Researcher: The target is a response regulatory domain-containing protein from Rhodobacterales: MRVLFVDDEADILELIEIAIDFEDDIHPVFAPSGLEAIELIQAEPFDVIVLDVMMPWPDGPEVLRIARSAENQNNAKIVMCTAKTSPEDEQELRALGADHVLHKPFKPLKLADYLRNL

The starting binder is a nanobody: EVQLVESGGGLVQPGGSLRLSCAASGFTVSHYYISWVRQAPGKGLEWIGRIRPVAGPKYNPSLKSLVTISRDNSKNTLYLQMNSLRAEDTATYYCAKPGGGGKGRGGVDGLAYWGQGTTVTVSS

Co-folded model of the target and the binder:
Amino acid sequence: MRVLFVDDEADILELIEIAIDFEDDIHPVFAPSGLEAIELIQAEPFDVIVLDVMMPWPDGPEVLRIARSAENQNNAKIVMCTAKTSPEDEQELRALGADHVLHKPFKPLKLADYLRNL
Amino acid sequence: EVQLVESGGGLVQPGGSLRLSCAASGFTVSHYYISWVRQAPGKGLEWIGRIRPVAGPKYNPSLKSLVTISRDNSKNTLYLQMNSLRAEDTATYYCAKPGGGGKGRGGVDGLAYWGQGTTVTVSS
């Protein structure tokens, strides 16, 4: 399973990497910005894209829009990570093309099983 | 095209130090797991450690006190610092990348792209 993790907070990416270090079936790629995420999305296909909503431009919703336009990502499941919990906020993300919404904070040690059950 | 080029090998006295370089092209080193591996004359491959994209390096426990792996992203280059070198550290040293964005967690298994190696000789 190839997974792209996108978050502008280096500490969050580090926690994710440590949490999945021993998961042999998860092949991670990390992007610390929306710009780097867009470059990776255009360069190779992913099975899952885990995408932080709140980042400096290009933000999560912009990266989501680009990923949904990319033919090489037609089979990708896109998970949006947000601290917002309202049904209205979740519906907006789904309307933009998100498959799932993951609320922050999430438990890093549960992440591998979460990704396997998407 | 993925390419890895090692340099910095040579003759060093016991107790000495040496820094090896791995210049990468065709990919961005900060996004991938990359390993250092060595092969002593007449011996099998020994995994030294790997750099991880975010969490920093992980080492072979038997070599951890001798080596430090680091990365300079502006030069797209990986480094292996070796200290307190012994005659048994005489080897050809390689940097290697797994295929498909893998982690290289099984040591040398799954490493698909290899440099030509650089030779370190530890002798008085």

How does it sit?

Modeller: The structures and binding outcomes are computed, not measured, and may be mistaken. Numbering is sequential along each chain, with no antibody scheme.

The nanobody covers a largely acidic surface. In CDR1, H31, Y32 and Y33 hydrogen-bond to target E36, E44 and E17, respectively. In CDR2, R50, R52 and K58 form salt bridges with target D21, while P53 and V54 rest against target F30. In CDR3, K103 hydrogen-bonds to the target's backbone, and R105 pairs with target D24.

Researcher: The first trial is H31D. Does it bind more tightly or more loosely?

Modeller: More loosely, by prediction. Histidine hydrogen-bonds to target E36 and touches target L40. The variant has no reliable pose, but aspartate may be repelled by that glutamate.

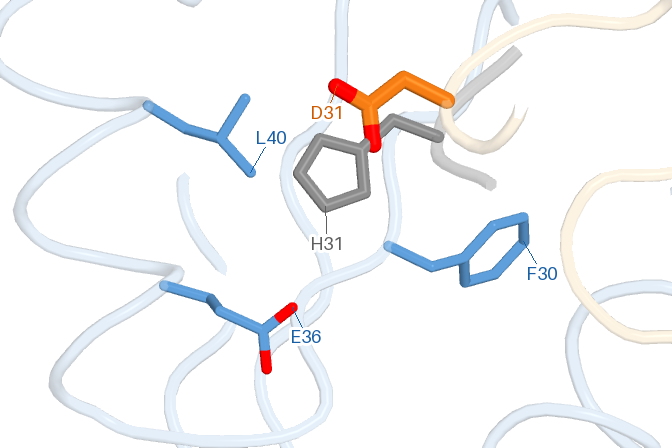
H31D near target F30, E36 and L40, with the old side chain gray, the new one orange and target residues blue. Here and below, any dashes link polar atoms that lie close in one sampled model; the text counts only contacts that most of the models share.

Researcher: Does A55K with K103W gain or lose affinity?

Modeller: It loses predicted affinity and cannot be placed with confidence. A55's backbone bonds to target E17, and K103 to the backbone of target I20, D21, E23 and I26. Tryptophan probably cannot reproduce that network, though either mutation could be responsible.

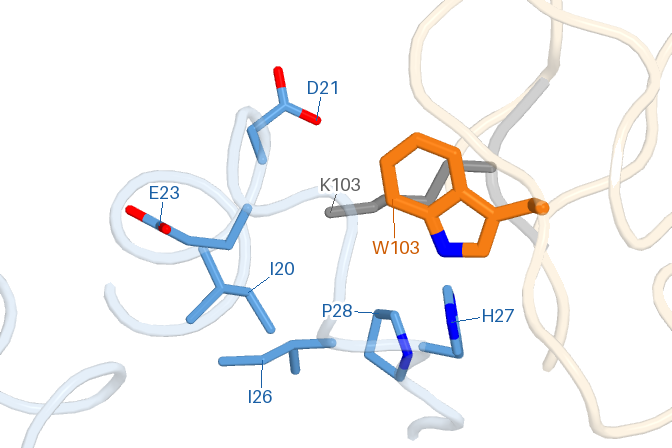
K103W beside target I20, D21, E23 and I26.

Researcher: Is K103Y with R105Y stronger, weaker or unchanged?

Modeller: A weaker binder is predicted, its pose uncertain. Both positive charges go, plausibly costing K103's backbone bonds and R105's salt bridge to target D24.

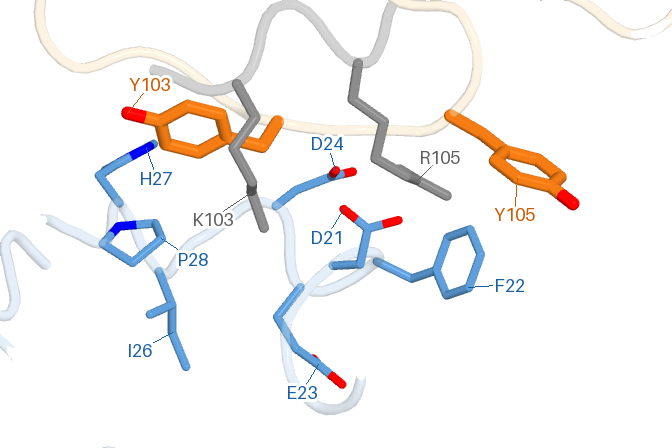
K103Y and R105Y near target D21, F22, D24 and P28.

Researcher: Is Y33F with R52T tighter or looser?

Modeller: Looser, as modelled. Phenylalanine lacks the hydroxyl for bonding to target E17, and threonine lacks the charge for pairing with target D21. Either loss might matter, but no dependable pose shows which.

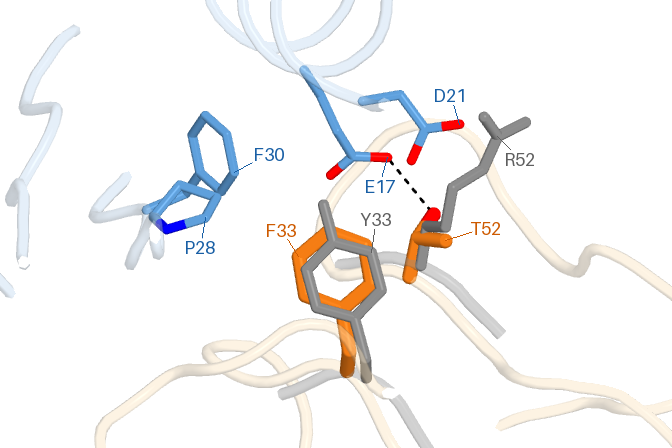
Y33F and R52T near target E17, D21 and P28.

Researcher: What happens to affinity with V54G and R105K?

Modeller: It is predicted to fall, so the start remains the working design. V54 nestles against target L13, E14 and F30, which glycine has no side chain to do. Lysine keeps R105's charge but may fit target F22 and D24 less well. The new contacts are unresolved.

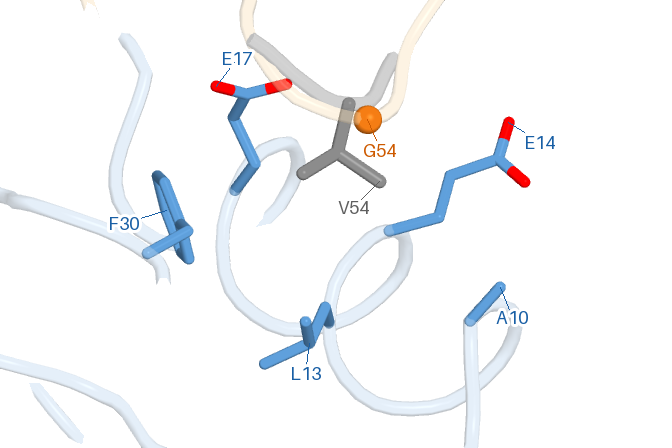
V54G laid onto the earlier design's pose, near target L13, E14 and F30.

Researcher: How would you class H31Y with G100R?

Modeller: As a far stronger binder in the predictions, and the new working design. Y31 keeps the contacts with target E36 and L40 and adds a hydrogen bond to target E39. R100 forms a salt bridge with target E44 and bonds to the backbone of target P45, although it lies against the like-charged target R2.

Elsewhere, G102's backbone gains a bond to target H27, while K103 loses those to target I20, D21 and E23. Longer side chains reaching more acidic partners may explain the gain, but neither mutation can take sole credit.

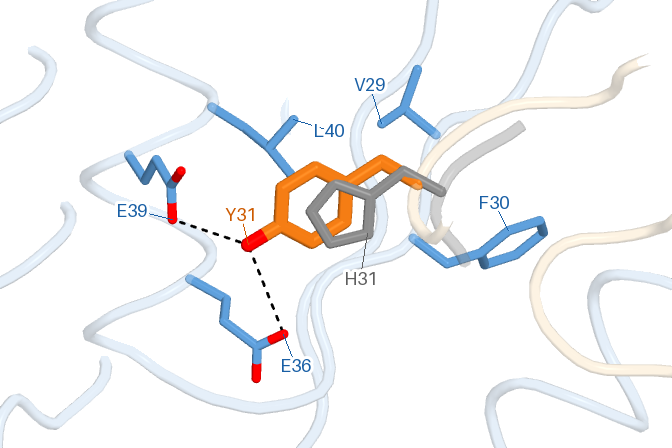
H31Y beside target E36, E39 and L40.

Researcher: Does Y31H with V54F tighten or loosen binding?

Modeller: It loosens predicted binding greatly, leaving no trustworthy pose. Histidine probably gives up the bond to target E39, and phenylalanine may be too bulky for valine's place by target L13 and F30.

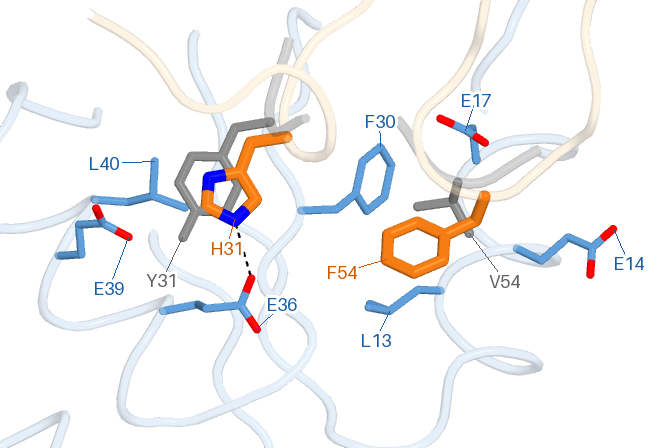
V54F and Y31H near target L13, F30, E36 and E39.

Researcher: Does G104A gain or lose affinity?

Modeller: It gains predicted affinity and joins the working design. Glycine has no lasting contact, whereas alanine touches target H27 and makes a backbone-to-backbone hydrogen bond with target D24. The methyl group may both add packing and steady the loop.

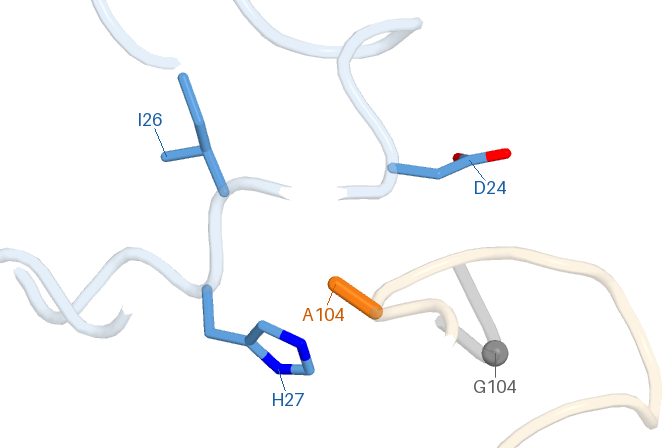
G104A near target D24, I26 and H27, with the old binder laid onto the new pose.

Researcher: Is Y32L with R100E stronger, weaker or unchanged?

Modeller: Far weaker, by prediction. Y32 hydrogen-bonds to target E44, and R100 pairs with it. Leucine cannot make that bond, and glutamate may repel target E44 despite target R2 nearby. Without a settled pose, this remains inference.

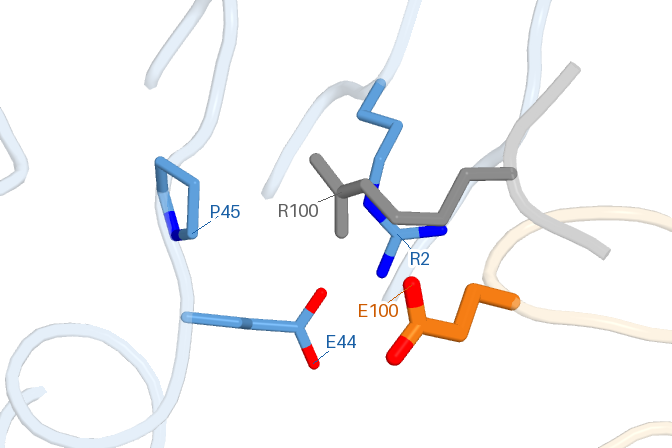
R100E near target R2, E44 and P45.

Researcher: Does G56P with K58D bind more tightly or more loosely?

Modeller: More tightly, as computed, and both enter the working design. P56 rests against target E14, where glycine has no steady contact. A55 gains packing with target E17, and K103 regains bonds to target I20 and D21, though Y31, Y33 and R100 each shed some contact.

D58 replaces a salt bridge with a like charge near target D21, so its contacts do not explain the gain. Proline may stiffen the loop usefully, but the effects are not separated.

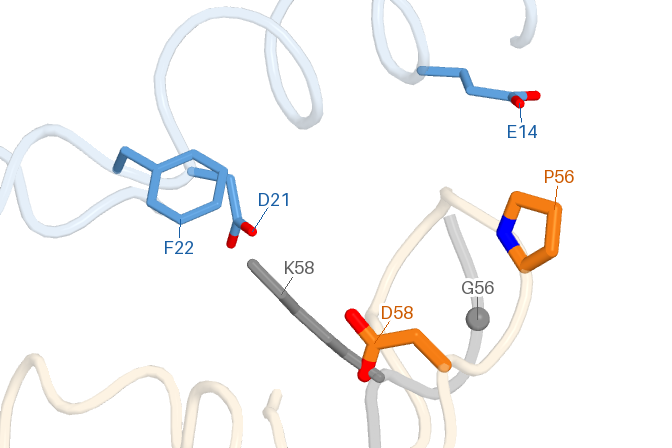
K58D and G56P near target E14, D21 and F22.

Researcher: Does affinity rise or fall with G102E?

Modeller: It falls in the prediction. G102 has no stable contact in the working design; glutamate only grazes target H27, to which G101's backbone gains a bond. These contacts do not explain the loss.

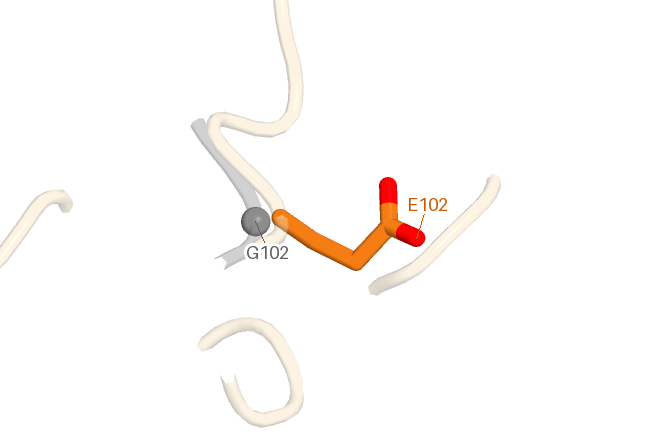
G102E, with no target residue close enough to draw.

Researcher: Where does P53L with R105G belong: stronger, weaker or unchanged?

Modeller: Much weaker, as modelled, with no clear placement. P53 sits against target F30, while R105 engages target D21, F22 and D24. Leucine may reshape CDR2, and glycine removes the arginine side chain altogether.

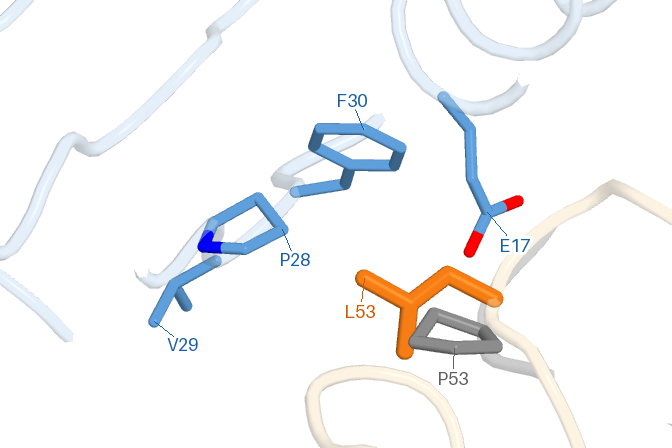
P53L near target E17, P28 and F30.

Researcher: Is G101D with R105L tighter or looser?

Modeller: Looser binding is expected. Position 101 only brushes the target either way. L105 scarcely reaches target D21 and D24, and K103 loses contact with target D21 and P28. Those losses seem to outweigh added contacts at Y31 and R100.

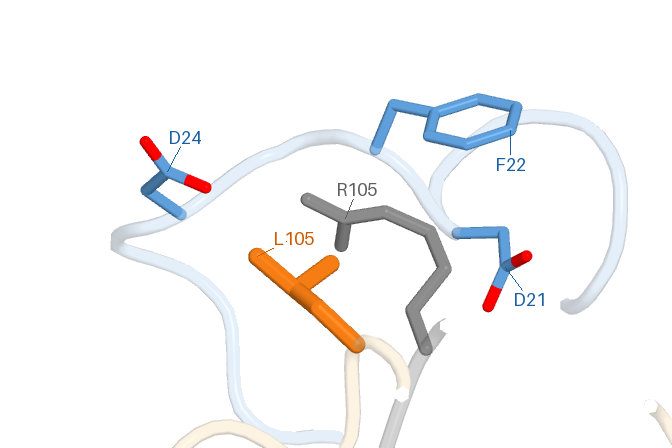
R105L beside target D21, F22 and D24.

Researcher: Does R52Y with R105V gain or lose affinity?

Modeller: It loses a great deal of predicted affinity. R52 pairs with target D21 and R105 with target D24. No credible pose emerges, but neutral replacements cannot keep those salt bridges, a likely cause.

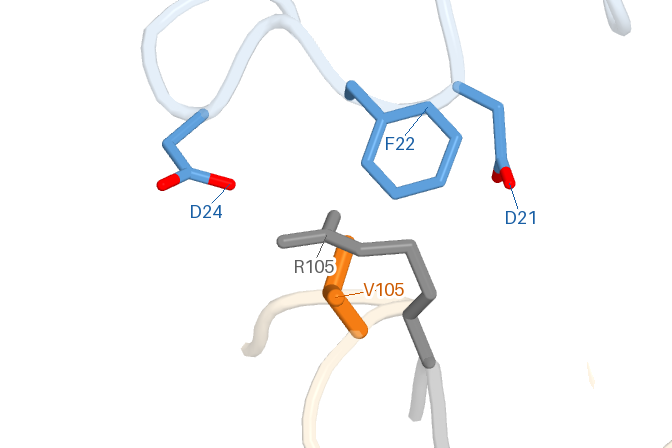
R105V laid onto the earlier design's pose, near target D21, F22 and D24.

Researcher: How would you class Y32H with R105G?

Modeller: As a far weaker binder, by prediction. Y32 by now only skims the target, as does histidine. G105 keeps none of arginine's contacts, making it the likelier cause, though it is not isolated.

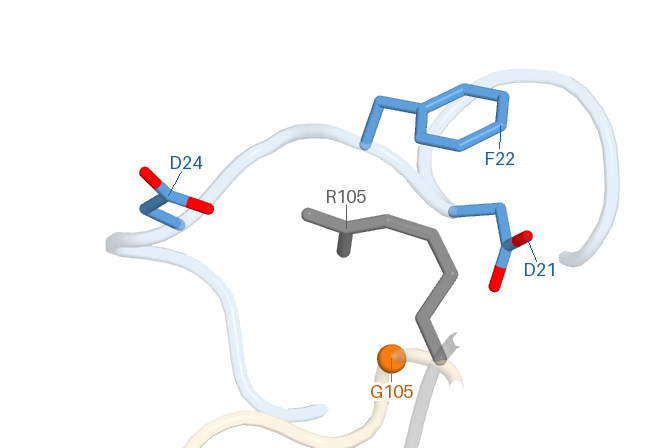
R105G beside target D21, F22 and D24.

Researcher: Does A112D bind more tightly or more loosely?

Modeller: Neither; it is predicted to bind about as well, and the working design keeps alanine. Neither residue makes sustained contact with the target.

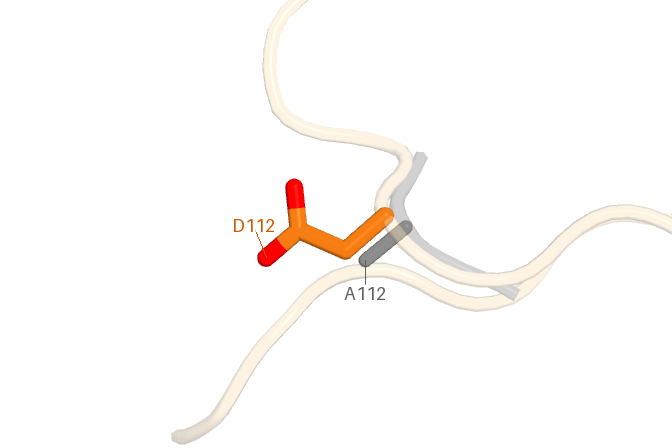
A112D, with no target residue near enough to show.

Researcher: What happens to affinity with Y33K and P56I?

Modeller: Computed affinity drops sharply, and the pose is uncertain. Y33 bonds to and lies against target E17, while P56 touches target E14. Lysine's charge may not make up for the ring, and isoleucine lacks proline's backbone constraint.

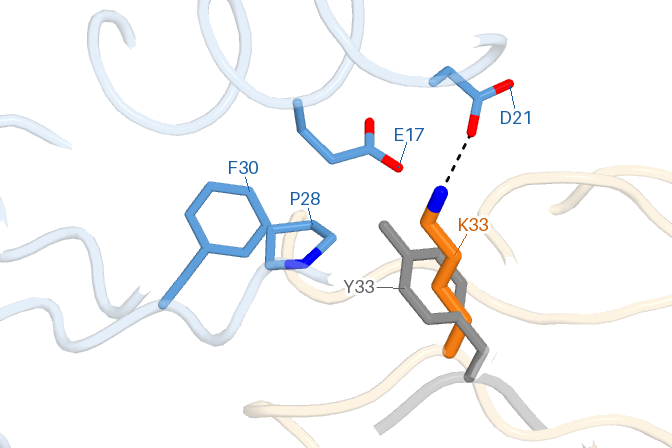
Y33K near target E17, D21, P28 and F30.

Researcher: Is Y31V with A55K stronger, weaker or unchanged?

Modeller: Far weaker in the prediction, with no reliable arrangement. Valine cannot make tyrosine's hydrogen bonds to target E36 and E39, and lysine may crowd alanine's spot against target E17 and I18.

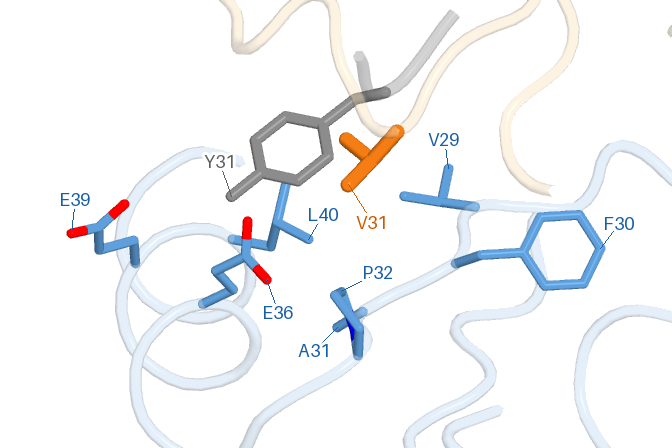
Y31V near target E36, E39 and L40.

Researcher: Which design is best overall?

Modeller: The one carrying H31Y, G56P, K58D, G100R and G104A, which has a confidently modelled interface and is predicted to bind far better than the start: EVQLVESGGGLVQPGGSLRLSCAASGFTVSYYYISWVRQAPGKGLEWIGRIRPVAPPDYNPSLKSLVTISRDNSKNTLYLQMNSLRAEDTATYYCAKPGRGGKARGGVDGLAYWGQGTTVTVSS

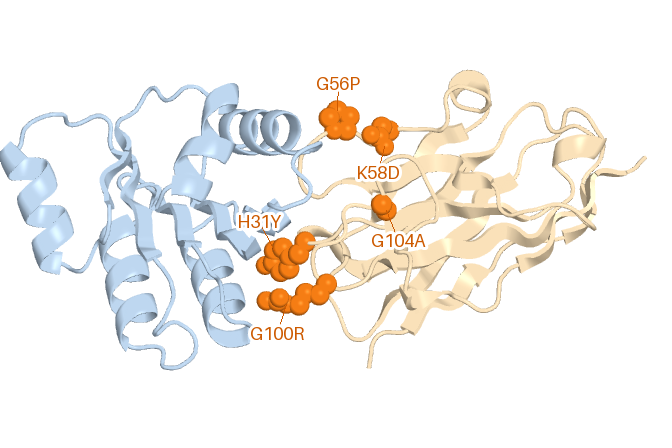
The final complex, with the target pale blue, the binder pale orange and side chains that differ from the start as orange spheres.

Researcher: What does this target want from a binder?

Modeller: The predictions favor well-placed positive charges and hydrogen-bond donors: R50 and R52 at target D21, K103 against the target's backbone, and R105 at target F22 and D24. Every replacement of R105 fares worse, even lysine, though always alongside another mutation. Tyrosine suits position 31, by target E36 and E39, and position 33, by target E17.

They also favor compact side chains at P53, V54, A55 and P56, against target F30 and the helix bearing target E14 and E17, plus alanine at 104 by target H27. R100 and D58 arrive only in paired mutations and sit near like charges, so their own value is uncertain.

The predictions argue against aspartate at 31 and glutamate at 102. More tentatively, since the evidence comes from pairs, they discourage resizing V54, putting lysine at 55 or aromatics at 103, and removing the positive charge at 52 or 105.